# Mutating a nanobody against a minor tail protein

The target is a minor tail protein.

Target sequence: MSTVYLILNETTFIGTDQVTTEPVEVYDNLQGAMDWIHDLAQDNDVLVEDDANSVYIPPAEGIETDEYYIIEMELKS

Starting nanobody, numbered sequentially along the chain: QVQLQESGGGLVQAGGSLRLSCAASGIDFSRGIMAWYRQTPGKQRERIAIIFPRDDTDYVDSVKGRFTISRDDAKNTMYLQMNSLIPEDTAVYYCNLKKNVNLQRLEFWGRGTQVTVSS

Structure prediction before any mutation:
């Protein structure tokens, strides 16, 4: 069994309950995934949500959420 | 056990105001993304207001300028101030929390509170 760390981008749309989730990157170590999240936060001048290892990019008014977060997964063999 | 509980609903005349509250237990609202949804019978539930960890907010056009979402992290409570109510605002209102904890994506819903606006 191997542990991987997947970065997901979740987009939600105001006015509905529609949600889309797309994989962005995968790392074999948590630090790599955390570095990616912190780089994204720095590039967008936003803060990382420390207890979640996530960042959201505030959307333009009226349209959608744009959040990036890390999940841990096990690769089955 | 995580629980979200809405309160403040009821019957109100058109033009009136209500303030909904959503109190959380078993989970901390801080750094979560929170929203209000509403649903009328036979229709799909719609998200009408959303608030982000740093208090950025957004609204569906039909409530913009009339409804205000806010939160008080110290009281672990989110609010929806509803002004200038119209009969079309009649619905069950639900609070929603999305939060990432320990590398897991969590989502919780309240049980809903009825708002009825009479003409």

All the structures and binding effects described here come from computer prediction, not from laboratory measurement.

1. Bottom line on I33R: poorer predicted binding. In the starting design, our first template, the binder's I33 in CDR1 only grazes the target's E67. Arginine might seem a natural partner for that glutamate, but the mutant has no reliable pose, so its contacts can't explain the drop. The template stays.

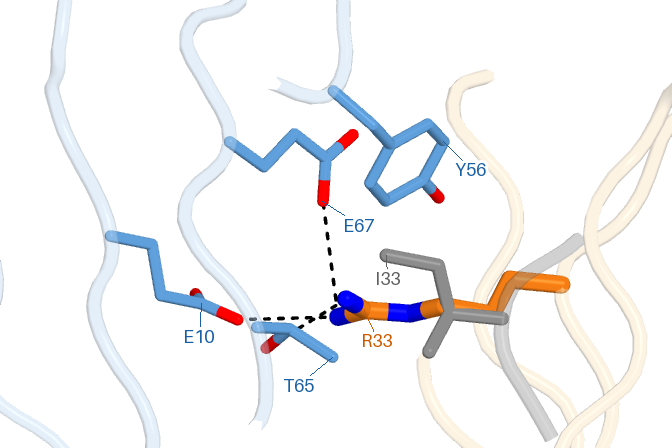
I33R near the target's E10, Y56, T65 and E67, with the old side chain in gray, the new one in orange and target residues in blue. Throughout, dashed lines are the polar contacts of just the one model drawn; some don't hold up in repeat predictions, and the text doesn't count them.

2. With R54F and N100T, the binder is likely much looser than the template. In CDR2, R54 rests against the target's L47 and forms a salt bridge with E49. In CDR3, N100 lies against the target's A52 and Y69 and hydrogen bonds to E67. Phenylalanine has no charge and threonine has less reach, so either could be responsible. The pose becomes uncertain, and neither is kept.

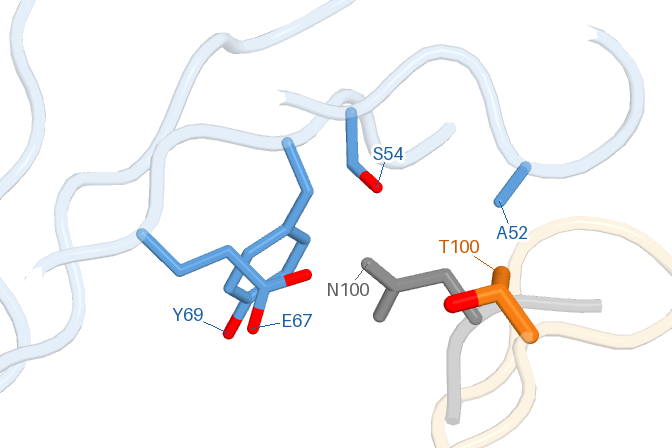
N100T beside the target's A52, S54, E67 and Y69.

3. N100Q is expected to weaken the complex greatly. Glutamine keeps the amide and adds just one methylene, yet the binder no longer settles convincingly on the target. This suggests that position 100 needs a precise fit against the target's E67 and Y69, beyond simply being polar.

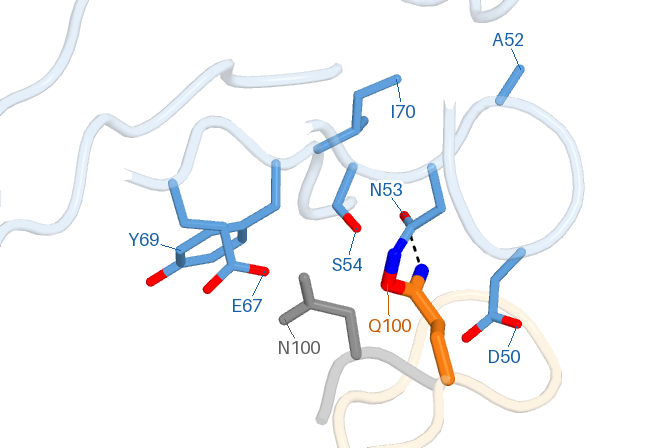
N100Q among the target's A52, N53, S54, E67, Y69 and I70.

4. Bearing D58N, the binder is predicted to bind less strongly. D58 in CDR2 only brushes the target's I14, and removing a negative charge would seem harmless against so acidic a target. With no dependable pose for the mutant, the loss goes unexplained. D58 stays.

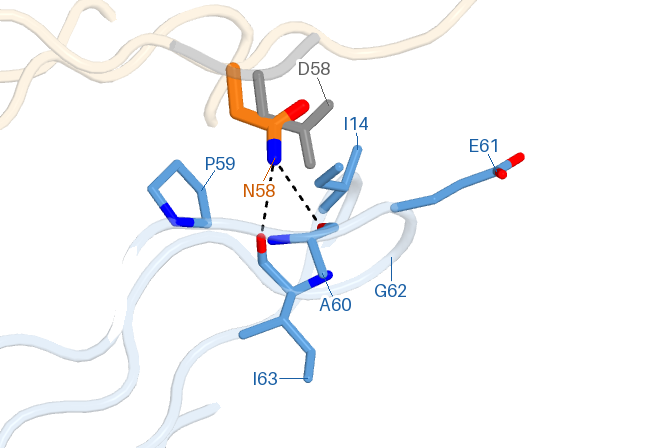
D58N near the target's I14 and its P59 to I63 stretch.

5. The bottom line on N100V with L103V is far poorer predicted binding. L103, also in CDR3, nestles against the target's Y5, I70, I71 and E72. A shorter valine may not fill that space, while valine at 100 cannot make a side-chain hydrogen bond. The pose is unreliable, and we can't separate the two effects.

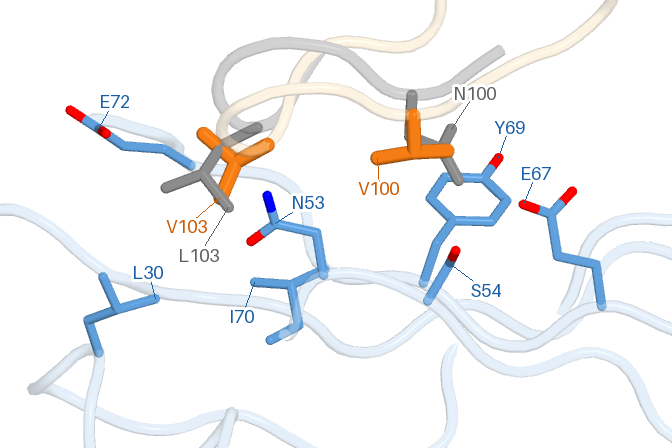
L103V and N100V with the target's L30, N53, S54, E67, Y69, I70 and E72.

6. D56E plus L103W likely leaves the binder much looser than the template. The binder's D56 in CDR2 makes only glancing contact with the target's Y56, whereas L103 is well surrounded. Tryptophan may be too bulky for the leucine's site, though there is no trustworthy pose to show it and D56E could contribute. Both are dropped.

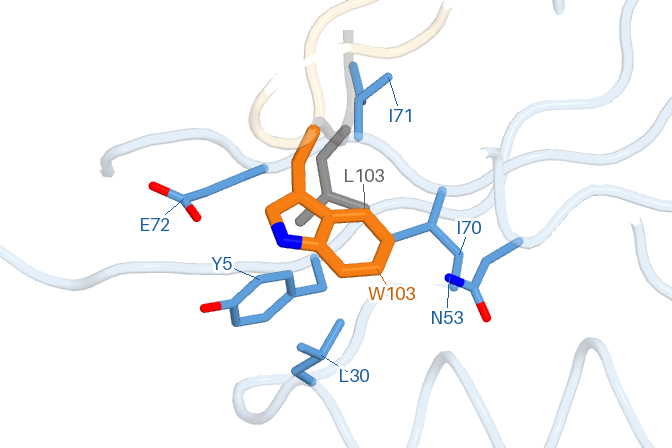
L103W among the target's Y5, L30, N53, I70, I71 and E72.

7. Together, F52V and R54H are expected to strengthen the complex. In CDR2, F52 lay against the target's Y56 and T65, and valine keeps only the Y56 contact. H54 replaces arginine's salt bridge to the target's E49 with a hydrogen bond and gives up the contact with L47. Meanwhile, the binder's N100 gains a hydrogen bond to the backbone of the target's I70. Smaller CDR2 side chains may let the binder seat better, though neither mutation can be credited alone. This becomes the template.

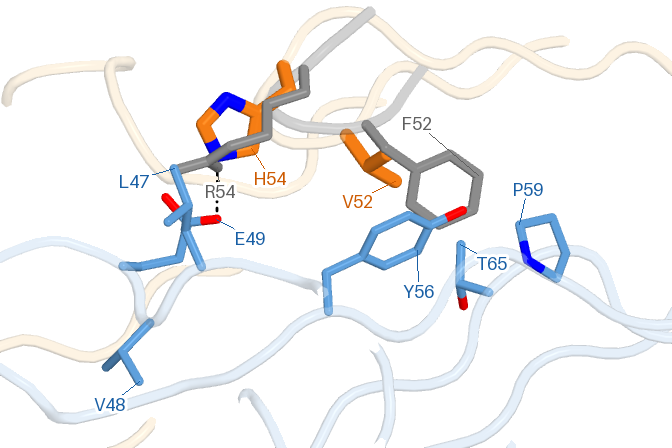
R54H and F52V with the target's L47, V48, E49, Y56, P59 and T65.

8. Carrying L106E, the binder has about the same predicted binding strength. This CDR3 position makes no lasting contact with the target as either leucine or glutamate, which probably explains why such a big chemical change passes unnoticed. The template keeps L106.

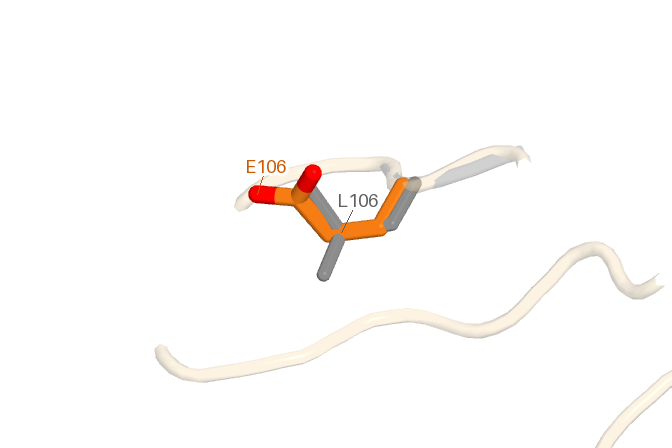
L106E, with no target residue close enough to be drawn.

9. Bottom line on R31I with R105I: much poorer binding is predicted. In the template, R31 in CDR1 leans on the target's E49. R105 in CDR3 forms salt bridges with the target's E10 and E67 and lies against Y69. Isoleucine can't pair with those acids, making R105I the stronger suspect, but the mutations come together and give no reliable pose. Neither is kept.

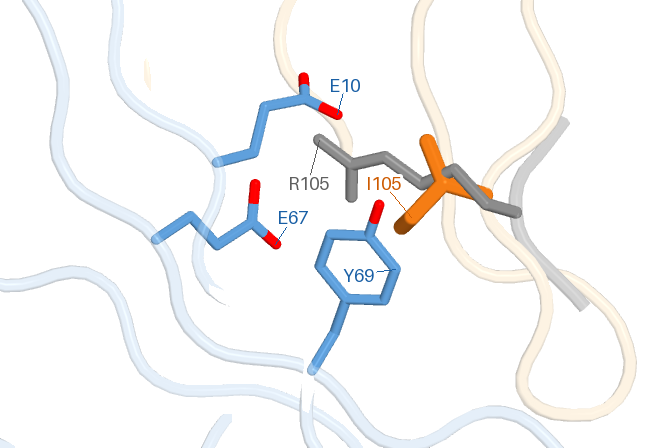
R105I, laid onto the earlier design's pose, with the target's E10, E67 and Y69.

10. With R31G and H54G, the binder is likely on par with the template. G31 only skims the target's E49, A52 and S54, and G54 loses histidine's hydrogen bond to E49 without finding another partner. Apparently neither side chain is essential here, which also points toward R105I as the trouble in step 9. The template is unchanged.

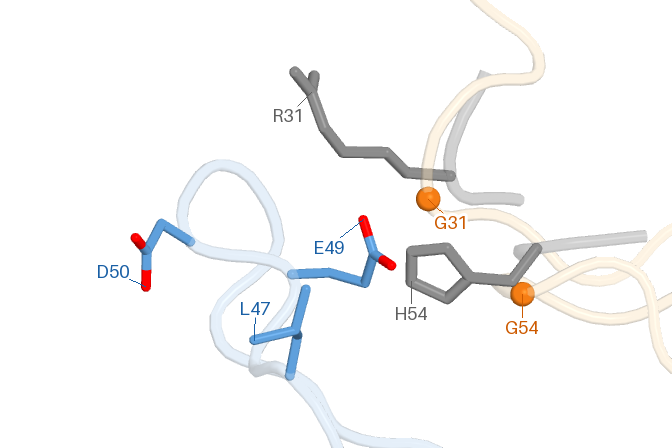
R31G and H54G near the target's L47, E49 and D50.

11. N100F is expected to weaken the complex severely. The template's N100 sits against the target's Y69 and hydrogen bonds to the backbone of I70. A phenyl ring could in principle stack on the tyrosine, but it is larger and cannot make that bond, and no convincing pose emerges. As with glutamine, the likely lesson is that asparagine's size and polar tip suit this spot closely.

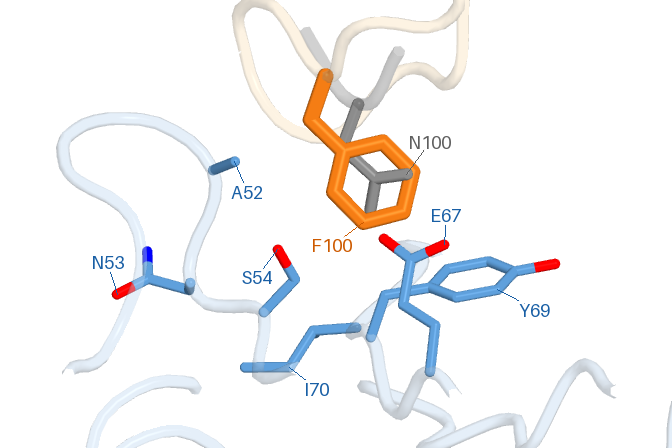
N100F among the target's A52, N53, S54, E67, Y69 and I70.

12. Bearing F29I and N102D, the binder is predicted to bind with essentially unchanged strength. Neither position 29 in CDR1 nor position 102 in CDR3 holds a steady contact with the target, before or after. Even beside L103, a new negative charge seems tolerated where it doesn't engage the target. The pair is not carried forward.

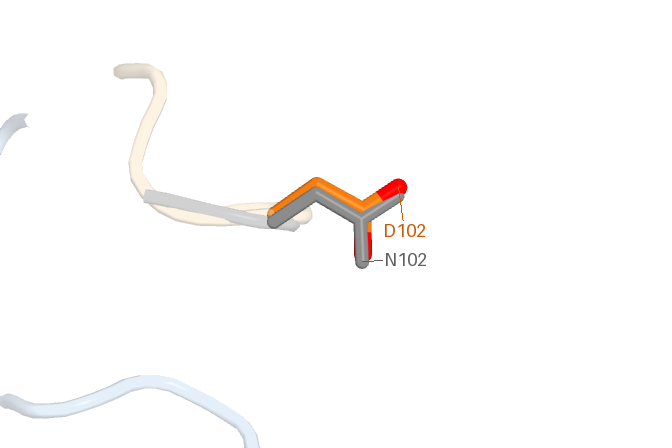
N102D, with no target residue near enough to be drawn.

13. For D58N with R105Y, the bottom line is far poorer predicted binding. In this template, D58 presses against the target's E64, a like-charge pairing that asparagine should relieve. Tyrosine at 105, however, cannot replace the salt bridges to the target's E10 and E67. Their loss is a plausible cause, but D58N also hurt in step 4, and the pose is too uncertain to divide the blame.

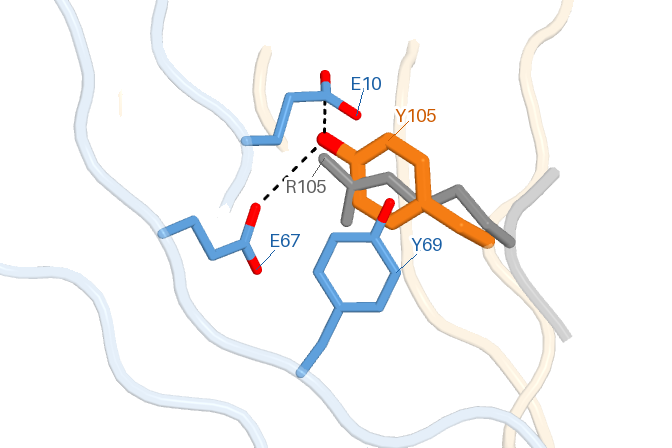
R105Y with the target's E10, E67 and Y69.

14. I33R with L106E likely makes the binder much tighter than the template. Position 33 goes from grazing the target's E67 to grazing Y56, and position 106 still has no steady partner. The binder's H54 moves its hydrogen bond from the target's E49 to the backbone of L47. P53 loses contact with the target's E49, and framework residue R47 stops packing against T12. These shifts don't readily explain so large a gain. I33R hurt on the starting design and L106E alone was neutral, so the benefit appears to depend on context, whether the pairing itself, the remodelled CDR2 or both. The double mutant becomes the template.

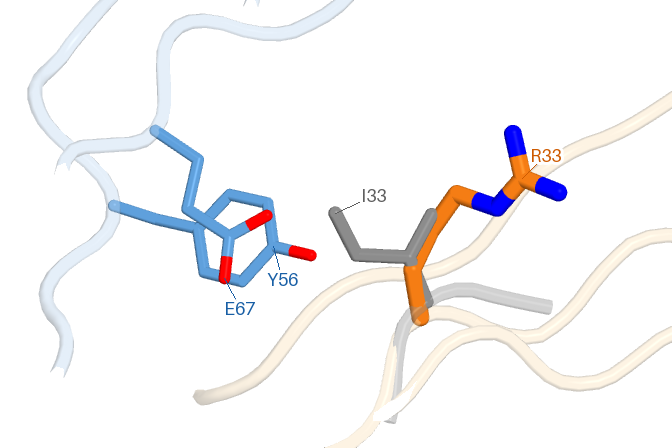
I33R with the target's Y56 and E67.

15. P53Y is expected to weaken the complex sharply. The binder's P53 in CDR2 rests on the target's Y56. Tyrosine lies against E49 instead, and neighbouring H54 loses its hydrogen bond to the backbone of the target's L47. Proline's compact, rigid ring probably holds the loop in a shape that allows both template contacts, so it stays.

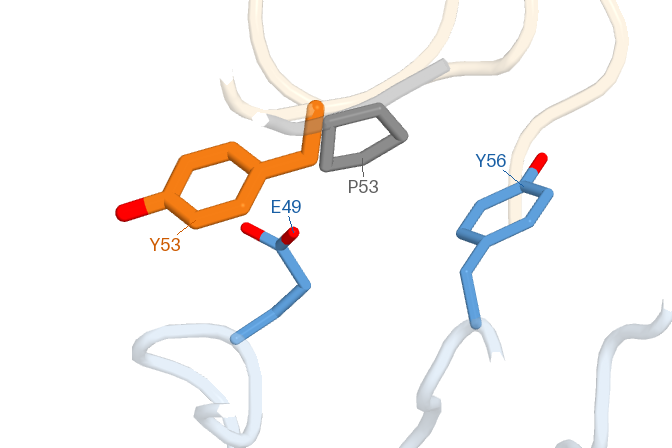
P53Y with the target's E49 and Y56.

16. With K99Q, the binder is predicted to bind more strongly. Neither lysine nor glutamine makes a lasting target contact from this CDR3 position. Elsewhere, the binder's D58 stops pressing against the target's E64, which may ease repulsion between the acids, although the contacts don't show how K99Q would cause that. Q99 joins the template.

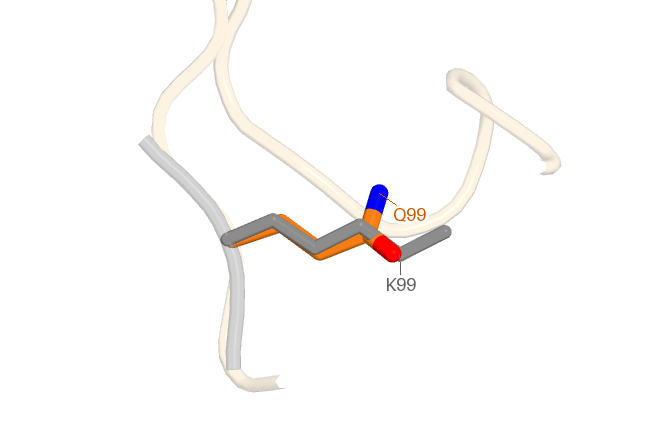
K99Q, with no target residue close enough to be drawn.

17. Bottom line on R33E with D58R: far poorer predicted binding. R58 goes from aspartate's light touches on the target's I14, I63 and E64 to lying against E64 and hydrogen bonding to its backbone. E33 hydrogen bonds to the target's Y56 but brings a negative charge close to E67. The binder's Y37, R47 and P53 gain contacts with the target's D17, T12 and E49, respectively. However, R47 comes off E64, V60 comes off I14, and H54 loses its bond to L47. Repulsion at 33 or displacement of R47 by R58 could outweigh the new bonds. Neither mutation is kept.

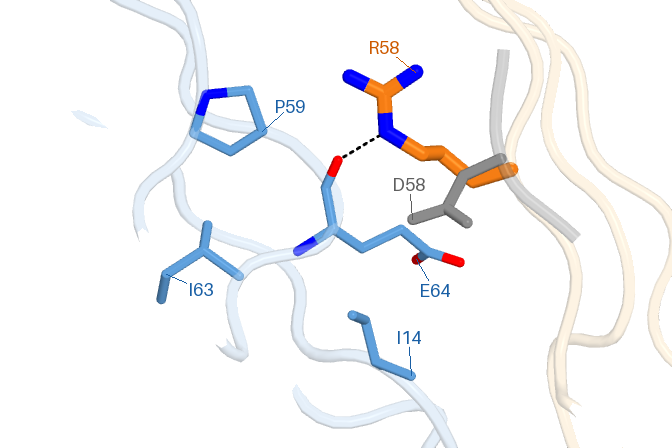
D58R with the target's I14, P59, I63 and E64.

18. With R105L, the binder is likely much looser than the template, and its pose is no longer reliable. Leucine might still pack against the target's Y69, but it cannot form salt bridges with E10 and E67. This mutation stands alone, so it confirms the importance of R105 that steps 9 and 13 suggested.

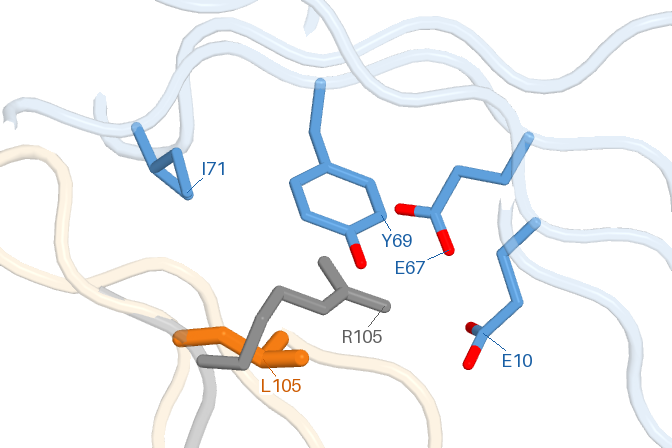
R105L with the target's E10, E67, Y69 and I71.

The best design is the template from step 16, carrying I33R, F52V, R54H, K99Q and L106E. It is predicted to bind far better than the starting nanobody, and its interface is modelled with confidence.

Final sequence: QVQLQESGGGLVQAGGSLRLSCAASGIDFSRGRMAWYRQTPGKQRERIAIIVPHDDTDYVDSVKGRFTISRDDAKNTMYLQMNSLIPEDTAVYYCNLKQNVNLQREEFWGRGTQVTVSS

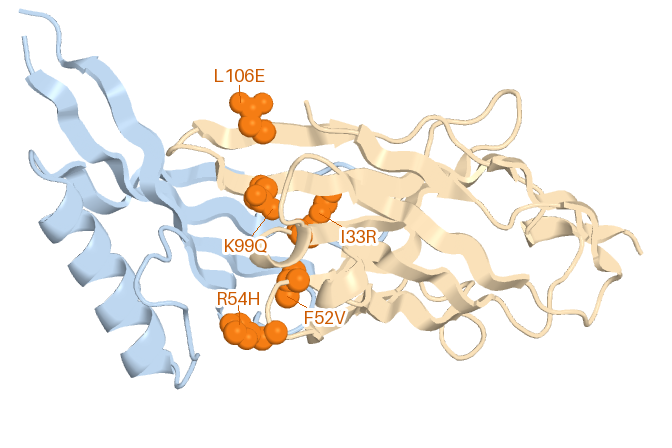
The final complex, with the target in pale blue, the binder in pale orange and side chains that differ from the start as orange spheres.

So what does this target want? Above all, the predictions favor a CDR3 that fits its strands closely. Arginine at 105 bridges the target's E10 and E67 and lies on Y69, while the binder's K98, never mutated, also pairs with E10. Asparagine at 100 packs on the target's Y69 and bonds to the I70 backbone. Leucine at 103 sits among the target's Y5, L30, N53, I70, I71 and E72, and both it and Q104 hydrogen bond to the E72 backbone. Leucine looks the safest choice there, though its replacements were only tried alongside other mutations.

In CDR2, the predictions favor compact V52 and P53 against the target's Y56, with H54 reaching the L47 backbone. The untested framework residues R47, I50 and V60 add support, with R47 pairing with the target's E64 and bonding to the backbone of F13 and T16, I50 touching E64, and V60 touching I14. In CDR1, R31 pairs with the target's D51, though it seemed dispensable in an earlier template. R33 with E106, and Q99, are favored in this background despite little direct contact.

The predictions argue against uncharged residues at 105, replacements for N100, a bulky ring at 53 and the combined charge reversal at 33 and 58. They also warn against assuming that an acidic target rewards every positive charge: R105 matters greatly, yet designs that give up R54 or K99 come out ahead.